# Designing a minibinder for MraZ

The target is the transcriptional regulator MraZ from Acidimicrobiia.

Target sequence: MAYFVGTHERQLDDKGRLALPVSFRTHLGDRCYLVHGENNCVRVVRAEDFEAMADELKERVKRGEVSKQYQRVIAANAAPAEFDRQGRVKVDDKLRQYAGLMPESKVFVIGNLDDIEIWSPERFERVTELGTTEIAGTL

Starting binder sequence: SVRFDDLTPAERRRRVAEALRRQRPKSKSEVLSVIERTLARLGAAPSFVINYYAMWRRAARRQ

Folding the sequences together gives this model.
């Protein structure tokens, strides 16, 4: 199984698009979903994972196990995305506001093993410092 | 009570993984339910459920 790894510096364009590394796009396939990431980043989720969850969610609503309101919250906070001919994905305005990503700014595209994250550099450096402290405290 | 935002990513993953081990869900629907309840107890946004369901799916392939 291939993993997403590494830190890749990219630039958002004036329309909020950014190119993903070729290897990342190859492993994602043609479609993906952008969602709220923990600690205010954007997560890029494989389409098969999101759609498998969505299928289960729809069945649970039909069985009365969760509400339609819950389903609406999940669906409203996800954005389907496709890569353009230049290998770029658009990060919509709501996601950019959530993640603190400014137009034409530098962003970090991070492989996080099973998925991809898009960070403002400042926020990523803060999370990296916490992770380093956690490892040191464990060892 | 412990808040989601005060936990590190590793601690969040450990709590979800422990809940799954303890509750031994028998279906995809039950897995989703365990994740949902765990996140709710931690005060996490419901939209984060996909992050842990995707993690579970990938881990399940390795077993």
């Amino acid at each position: 199984m291939a993993y997403f790894v590494g830190t890749h510096e990219r630039q958002l364009d004036d329309k909020g698009r950014l190119a993903l590394p070729v290897s990342f796009r190859t492993h994602l396939g043609d479609r993906c979903y952008l969602v709220h990431g923990e600690n205010n980043c954007v997560r890029v989720v494989r389409a098969e994972d999101f759609e498998a969850m969505a299928d289960e969610l729809k069945e649970r609503v039909k069985r009365g196990e969760v509400s339609k309101q819950y389903q609406r919250v999940i669906a409203a906070n996800a954005a389907p995305a496709e890569f353009d001919r230049q290998g770029r994905v658009k990060v919509d305005d709501k996601l950019r506001q959530y993640a603190g990503l400014m137009p034409e700014s530098k962003v970090f595209v991070i492989g996080n093993l099973d998925d991809i994250e898009i960070w403002s550099p400042e926020r990523f450096e803060r999370v990296t410092e916490l992770g380093t402290t956690e490892i040191a405290g464990t060892l | 009570s412990v808040r989601f935002d005060d936990l590190t990513p590793a601690e969040r993953r450990r709590r979800v993984a422990e809940a799954l081990r303890r509750q031994r869900p028998k279906s995809k629907s039950e897995v989703l339910s365990v994740i949902e309840r765990t996140l709710a107890r931690l005060g996490a946004a419901p939209s984060f459920v996909i992050n842990y369901y995707a993690m579970w799916r990938r881990a399940a392939r390795r077993q």

All structures and binding effects here are computed rather than measured, so they may be mistaken.

## Binder helices 2 and 3

Q: What do the binder mutations L32F and N51D do together?

A: They are predicted to be strongly damaging. In the starting binder, Leu32 in helix 2 rests against target Met53 and Glu56, while Asn51 in helix 3 hydrogen-bonds to target Arg43. The candidate has no reliable bound model, so the larger ring, the new charge or both could be responsible.

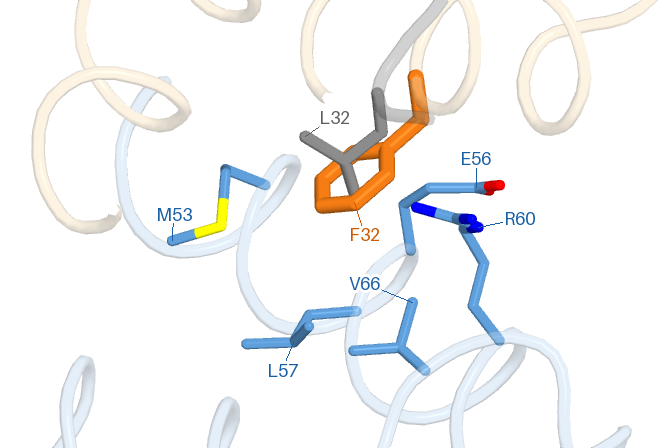
L32F, with the old side chain gray, the new one orange, and target residues including Met53, Glu56 and Arg60 blue. Throughout, dashed lines are the polar contacts of just the one model drawn; some don't hold up in repeat predictions, and the text doesn't count them.

Q: How does helix 3 respond to I50A, Y53D and R58Y?

A: Predicted binding diminishes sharply. Binder Ile50 sits among target Val35, Val45, Phe50 and Met53, and binder Tyr53 also touches that methionine. Binder Arg58 forms salt bridges with target Glu48 and Asp49. The candidate probably sacrifices both hydrophobic packing and charge pairing, though their costs cannot be separated.

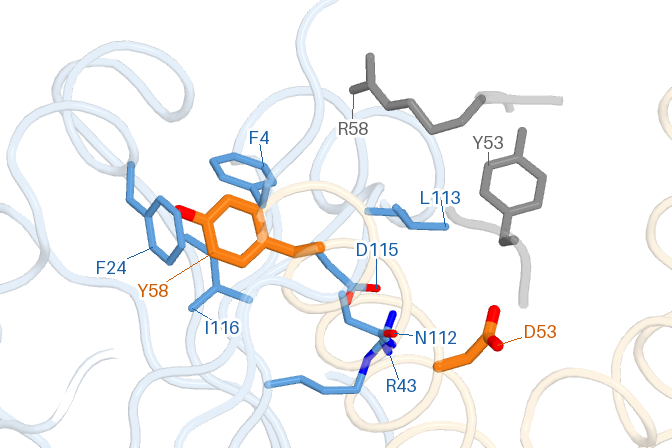
R58Y and Y53D overlaid on the parent pose, with target residues including Phe4, Arg43 and Asp115.

Q: What follows from K28I in helix 2 with F48L in helix 3?

A: The pair is predicted to boost binding greatly, and this candidate becomes the parent sequence. Ile28 keeps the lysine's contact with target Glu56. Leu48 lies against target His36 and Gly37, as the phenylalanine did, but no longer reaches Glu38. Binder Ser47 gains a hydrogen bond to His36, while binder Arg12 loses its salt bridge to Glu38. A smaller residue at 48 may let helix 3 settle better, but neither mutation is tested alone.

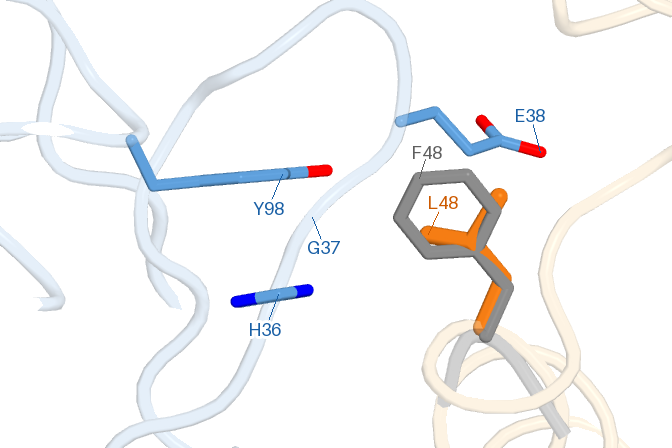
F48L beside target His36, Gly37, Glu38 and Tyr98.

Q: How do S29N and R57I affect this parent sequence?

A: The combination is predicted to be very damaging. Ser29 in binder helix 2 hydrogen-bonds to target Arg63 and Glu65, and Arg57 in helix 3 pairs with target Glu48 and Asp49. Asparagine may fit the serine's site poorly, and isoleucine cannot form salt bridges.

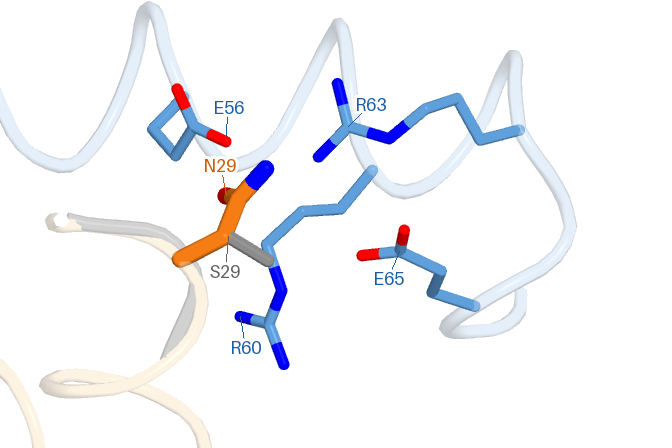
S29N overlaid on the parent pose, near target Glu56, Arg60, Arg63 and Glu65.

Q: What does L32K do alone?

A: It is predicted to diminish binding severely. Binder Leu32 nestles against target Met53, Glu56 and Arg60. Although two of these are charged, their carbon chains offer a nonpolar surface. Lysine probably covers it less well and brings positive charge near Arg60.

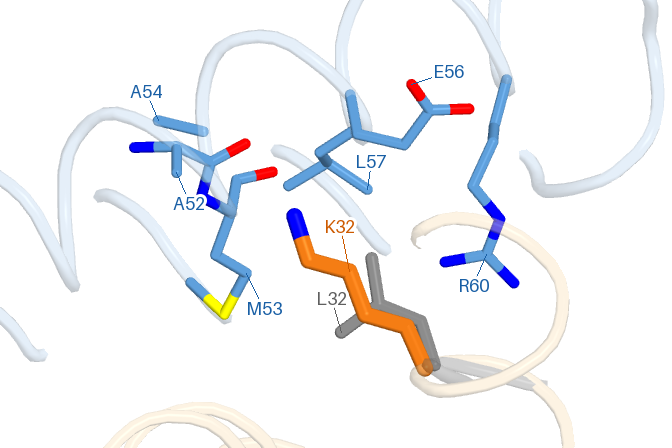
L32K superimposed on the parent pose, with target residues including Met53, Glu56 and Arg60.

## Around the target's His36 to Asn39 stretch

Q: What happens with P9R, L48H and V49F?

A: A large drop in binding is predicted. Binder Pro9 in helix 1 only grazes target Glu38 and Asn39, as Val49 in helix 3 does target Met53 and Tyr70. Binder Leu48 covers target His36 and Gly37. Added bulk or polarity could disturb any of these sites, and no dependable model shows which.

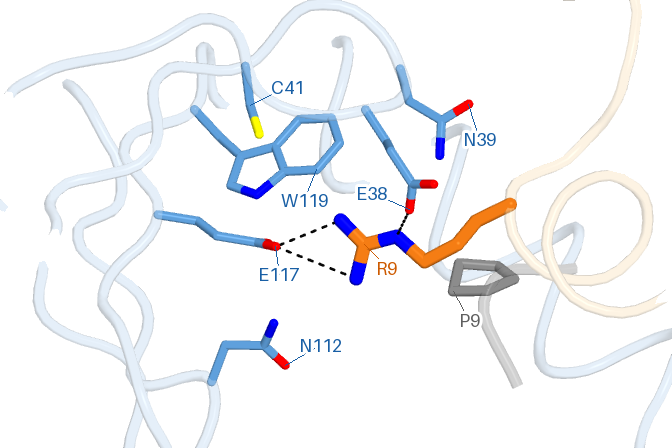
P9R with nearby target residues, including Glu38 and Asn39.

Q: How does the candidate with R12K and R62T fare?

A: It is predicted to be damaging. In binder helix 1, Lys12 retains the hydrogen bond to target Asn39 and touches Glu38. At the end of helix 3, Thr62 loses the arginine's contact with target Tyr3 and its salt bridge to Asp114. That loss may outweigh the new contacts around helix 1.

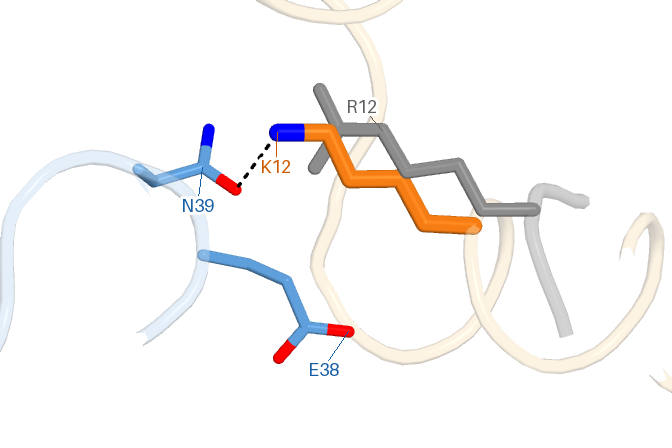
R12K next to target Glu38 and Asn39.

Q: What is the effect of S47P, L48N and R62L?

A: Together they are predicted to diminish binding greatly. Proline lacks the hydroxyl of binder Ser47, which hydrogen-bonds to target His36. Asparagine puts a polar group where Leu48 meets the same target strand, and leucine cannot replace Arg62's salt bridge to target Asp114. Any of these could contribute.

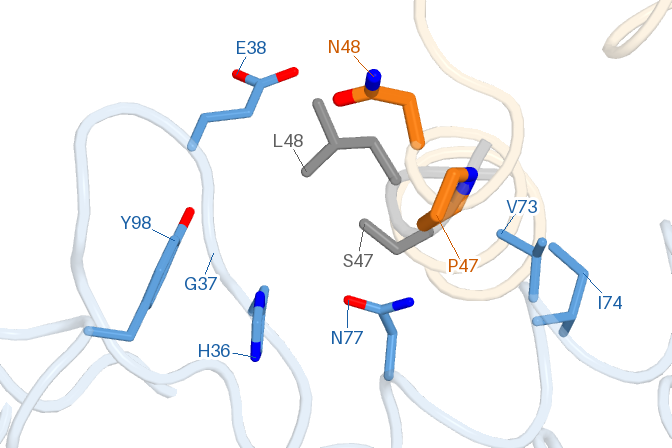
S47P and L48N with target residues including His36, Gly37 and Asn77.

## The target helix from Glu48 to Met53

Q: What does V49E do in binder helix 3?

A: This mutation is predicted to be highly damaging. Val49 only brushes target Met53 and Tyr70, so lost contacts explain little. A plausible cause is the cost of placing a charge in largely nonpolar surroundings.

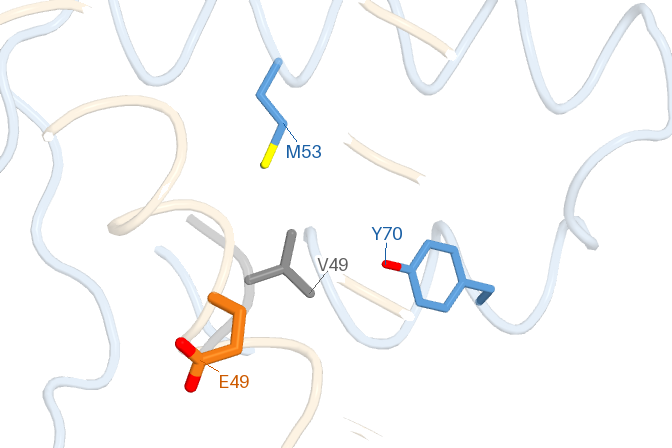
V49E overlaid on the parent pose, beside target Met53 and Tyr70.

Q: How does R57Y compare with the parent sequence?

A: Predicted binding falls steeply. Binder Arg57 lies along target Asp49 and Ala52 and forms salt bridges with Glu48 and Asp49. A rigid, neutral tyrosine presumably cannot complement this acidic patch.

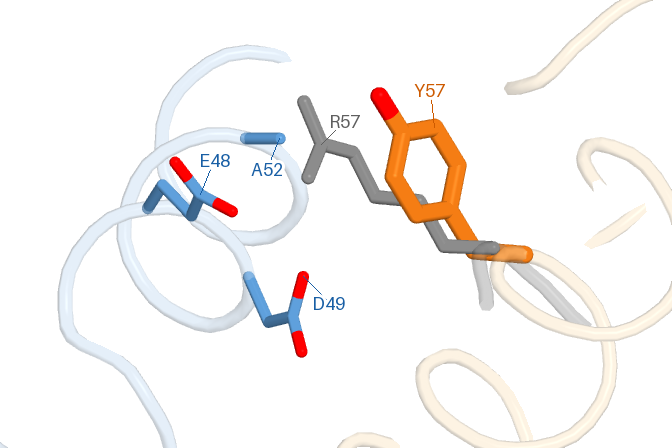
R57Y near target Glu48, Asp49 and Ala52.

Q: What comes of Y53F?

A: It is predicted to be advantageous and joins the parent sequence. Either ring in helix 3 contacts target Ala52 and Met53. Elsewhere, binder Phe4 regains contact with target Glu38, and binder Arg57 loses its bridge to Glu48. The nonpolar patch may prefer a ring without a hydroxyl.

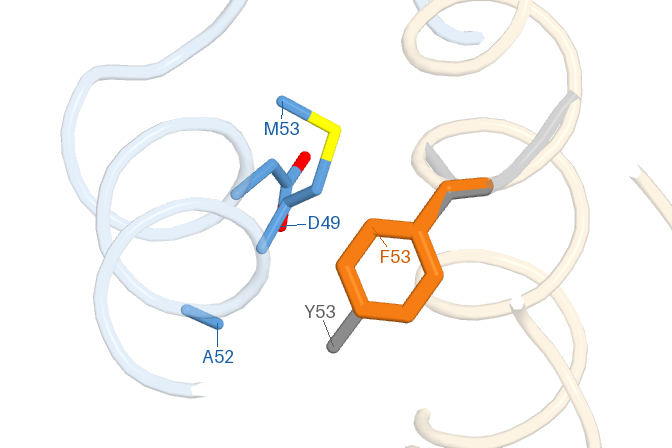
Y53F beside target Asp49, Ala52 and Met53.

Q: And R57K, one helical turn along?

A: Lysine is predicted to diminish binding. It keeps the salt bridge to target Asp49 and the packing against Asp49 and Ala52, so the contacts do not explain the difference. Arginine's broader charged group may engage the carboxylate better.

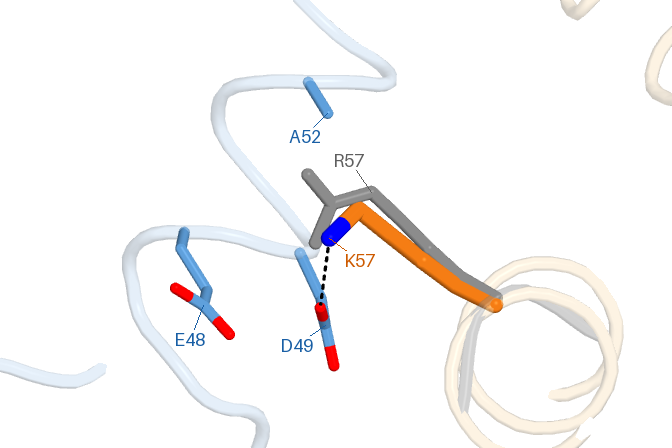
R57K with target Glu48, Asp49 and Ala52.

## Binder helix 3 against the target's strands

Q: What does N51H do?

A: It is predicted to be severely damaging. Binder Asn51 hydrogen-bonds to target Arg43 and the backbone of His36. A bulkier histidine ring probably cannot reproduce that geometry.

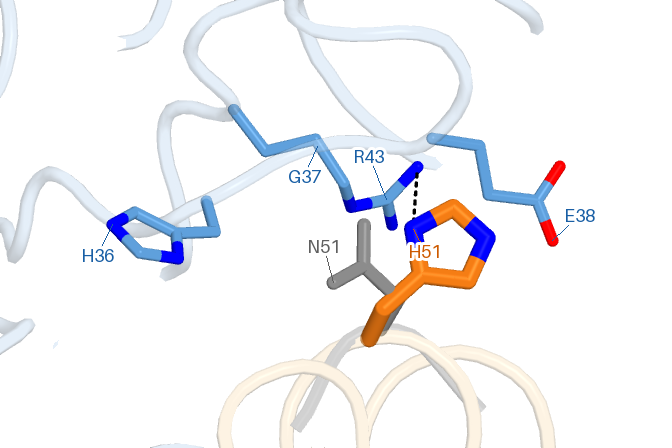
N51H among target His36, Gly37, Glu38 and Arg43.

Q: How do F4Y, L48M and R57A combine?

A: They are predicted to diminish binding substantially. Phe4, in a binder loop, touches target Glu38, and Leu48 covers target His36 and Gly37. Alanine cannot keep binder Arg57's salt bridge to target Asp49. That fits the earlier sensitivity at 57, although the other mutations may also matter.

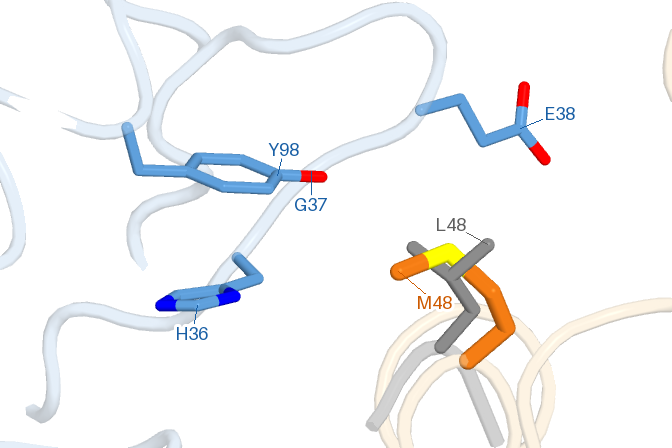
L48M near target His36, Gly37, Glu38 and Tyr98.

Q: What results from R24G, S47T and A54V?

A: They are predicted to be tolerated, with about the same binding, and the parent sequence stays. Binder loop position 24 makes no lasting target contact either way. Thr47 preserves serine's hydrogen bond to target His36 and its contact with Asn77. Val54 meets target Val45, whereas alanine touched Asp49, and binder Ile50 loses its own contact with Val45.

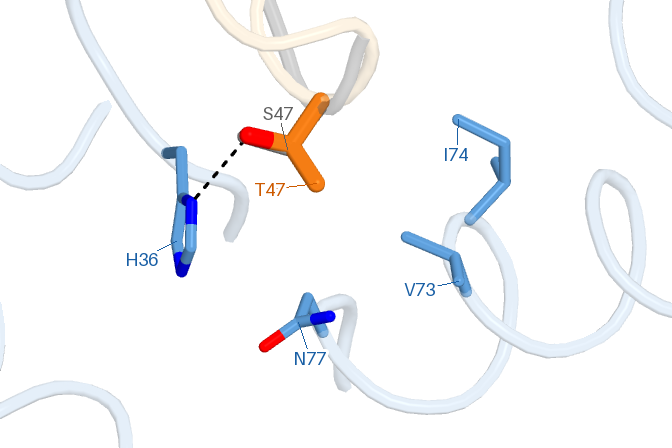
S47T beside target His36, Val73, Ile74 and Asn77.

Q: What if A17R accompanies S47T and A54V instead?

A: This set is predicted to boost binding, and all three mutations are kept. Thr47 and Val54 behave as in the previous candidate, and in both, binder Asn51 gains a hydrogen bond to the backbone of target Glu38. Neither alanine nor arginine at 17, in helix 1, steadily touches the target, so direct contacts leave the gain unexplained. Adding Arg17 while retaining Arg24 might help the fold or long-range attraction to the acidic site.

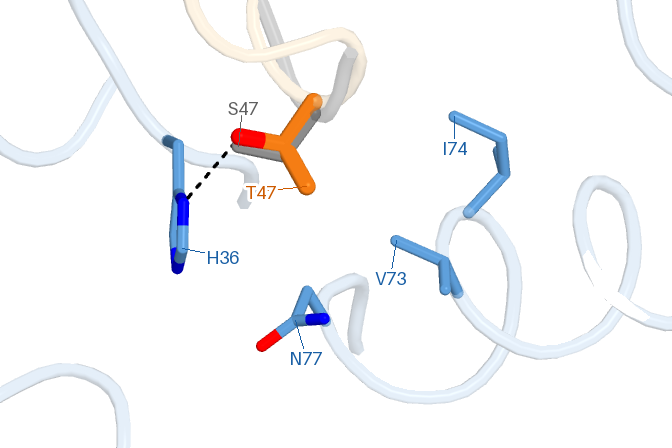
S47T in this candidate, with target His36, Val73, Ile74 and Asn77.

Q: What do F4Y, N51D and V54P do to the new parent sequence?

A: They are predicted to be strongly damaging. Binder Asn51 hydrogen-bonds to target Arg43 and the backbones of His36 and Glu38, and aspartate lacks its side-chain donor. Proline may distort helix 3 where Val54 meets target Val45, while Tyr4 adds a hydroxyl near target Glu38. No single cause is isolated.

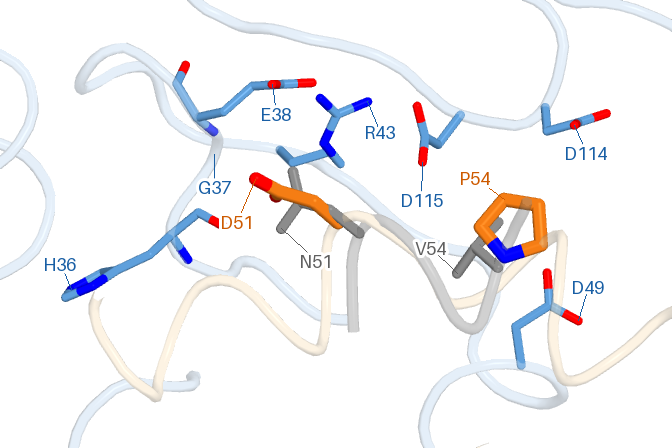
N51D and V54P overlaid on the parent pose, with target residues including His36, Glu38, Arg43 and Asp49.

## The whole interface

The best design carries A17R, K28I, S47T, F48L, Y53F and A54V. It is predicted to bind far better than the starting binder, with a confidently modelled interface.

Final sequence: SVRFDDLTPAERRRRVREALRRQRPKSISEVLSVIERTLARLGAAPTLVINYFVMWRRAARRQ

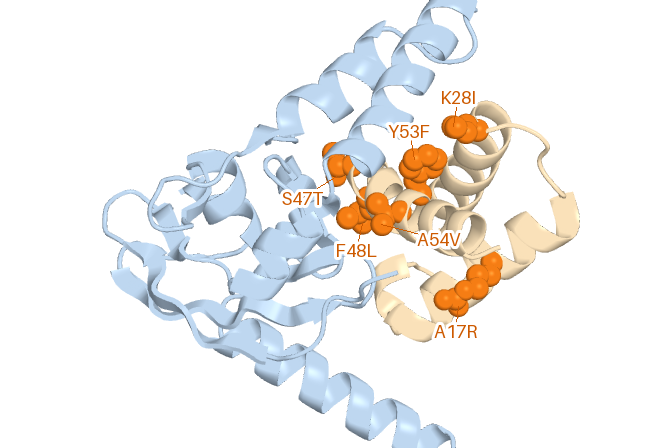
The final complex, with the target pale blue, the binder pale orange and the mutated side chains as orange spheres.

The predictions favor a hydrophobic center, with binder Leu32, Ile50 and Phe53 around target Met53. They also favor Leu48 over target His36 and Gly37 together with Ile28 against Glu56. Valine is accommodated at binder position 54.

Around this center, the favored designs use compact hydrogen-bonding residues: Ser29 for target Arg63 and Glu65, serine or threonine at 47 for His36, and Asn51 for Arg43 and the nearby backbone. Binder arginines at 57, 58 and 62 meet target Glu48, Asp49 and Asp114. The evidence is clearest at 57, where even lysine is predicted to diminish binding.

Single mutations argue against lysine at binder position 32, glutamate at 49, histidine at 51 and tyrosine at 57. Prolines at 47 or 54 and polar residues at 48 also look unfavorable, though they appear only alongside other mutations.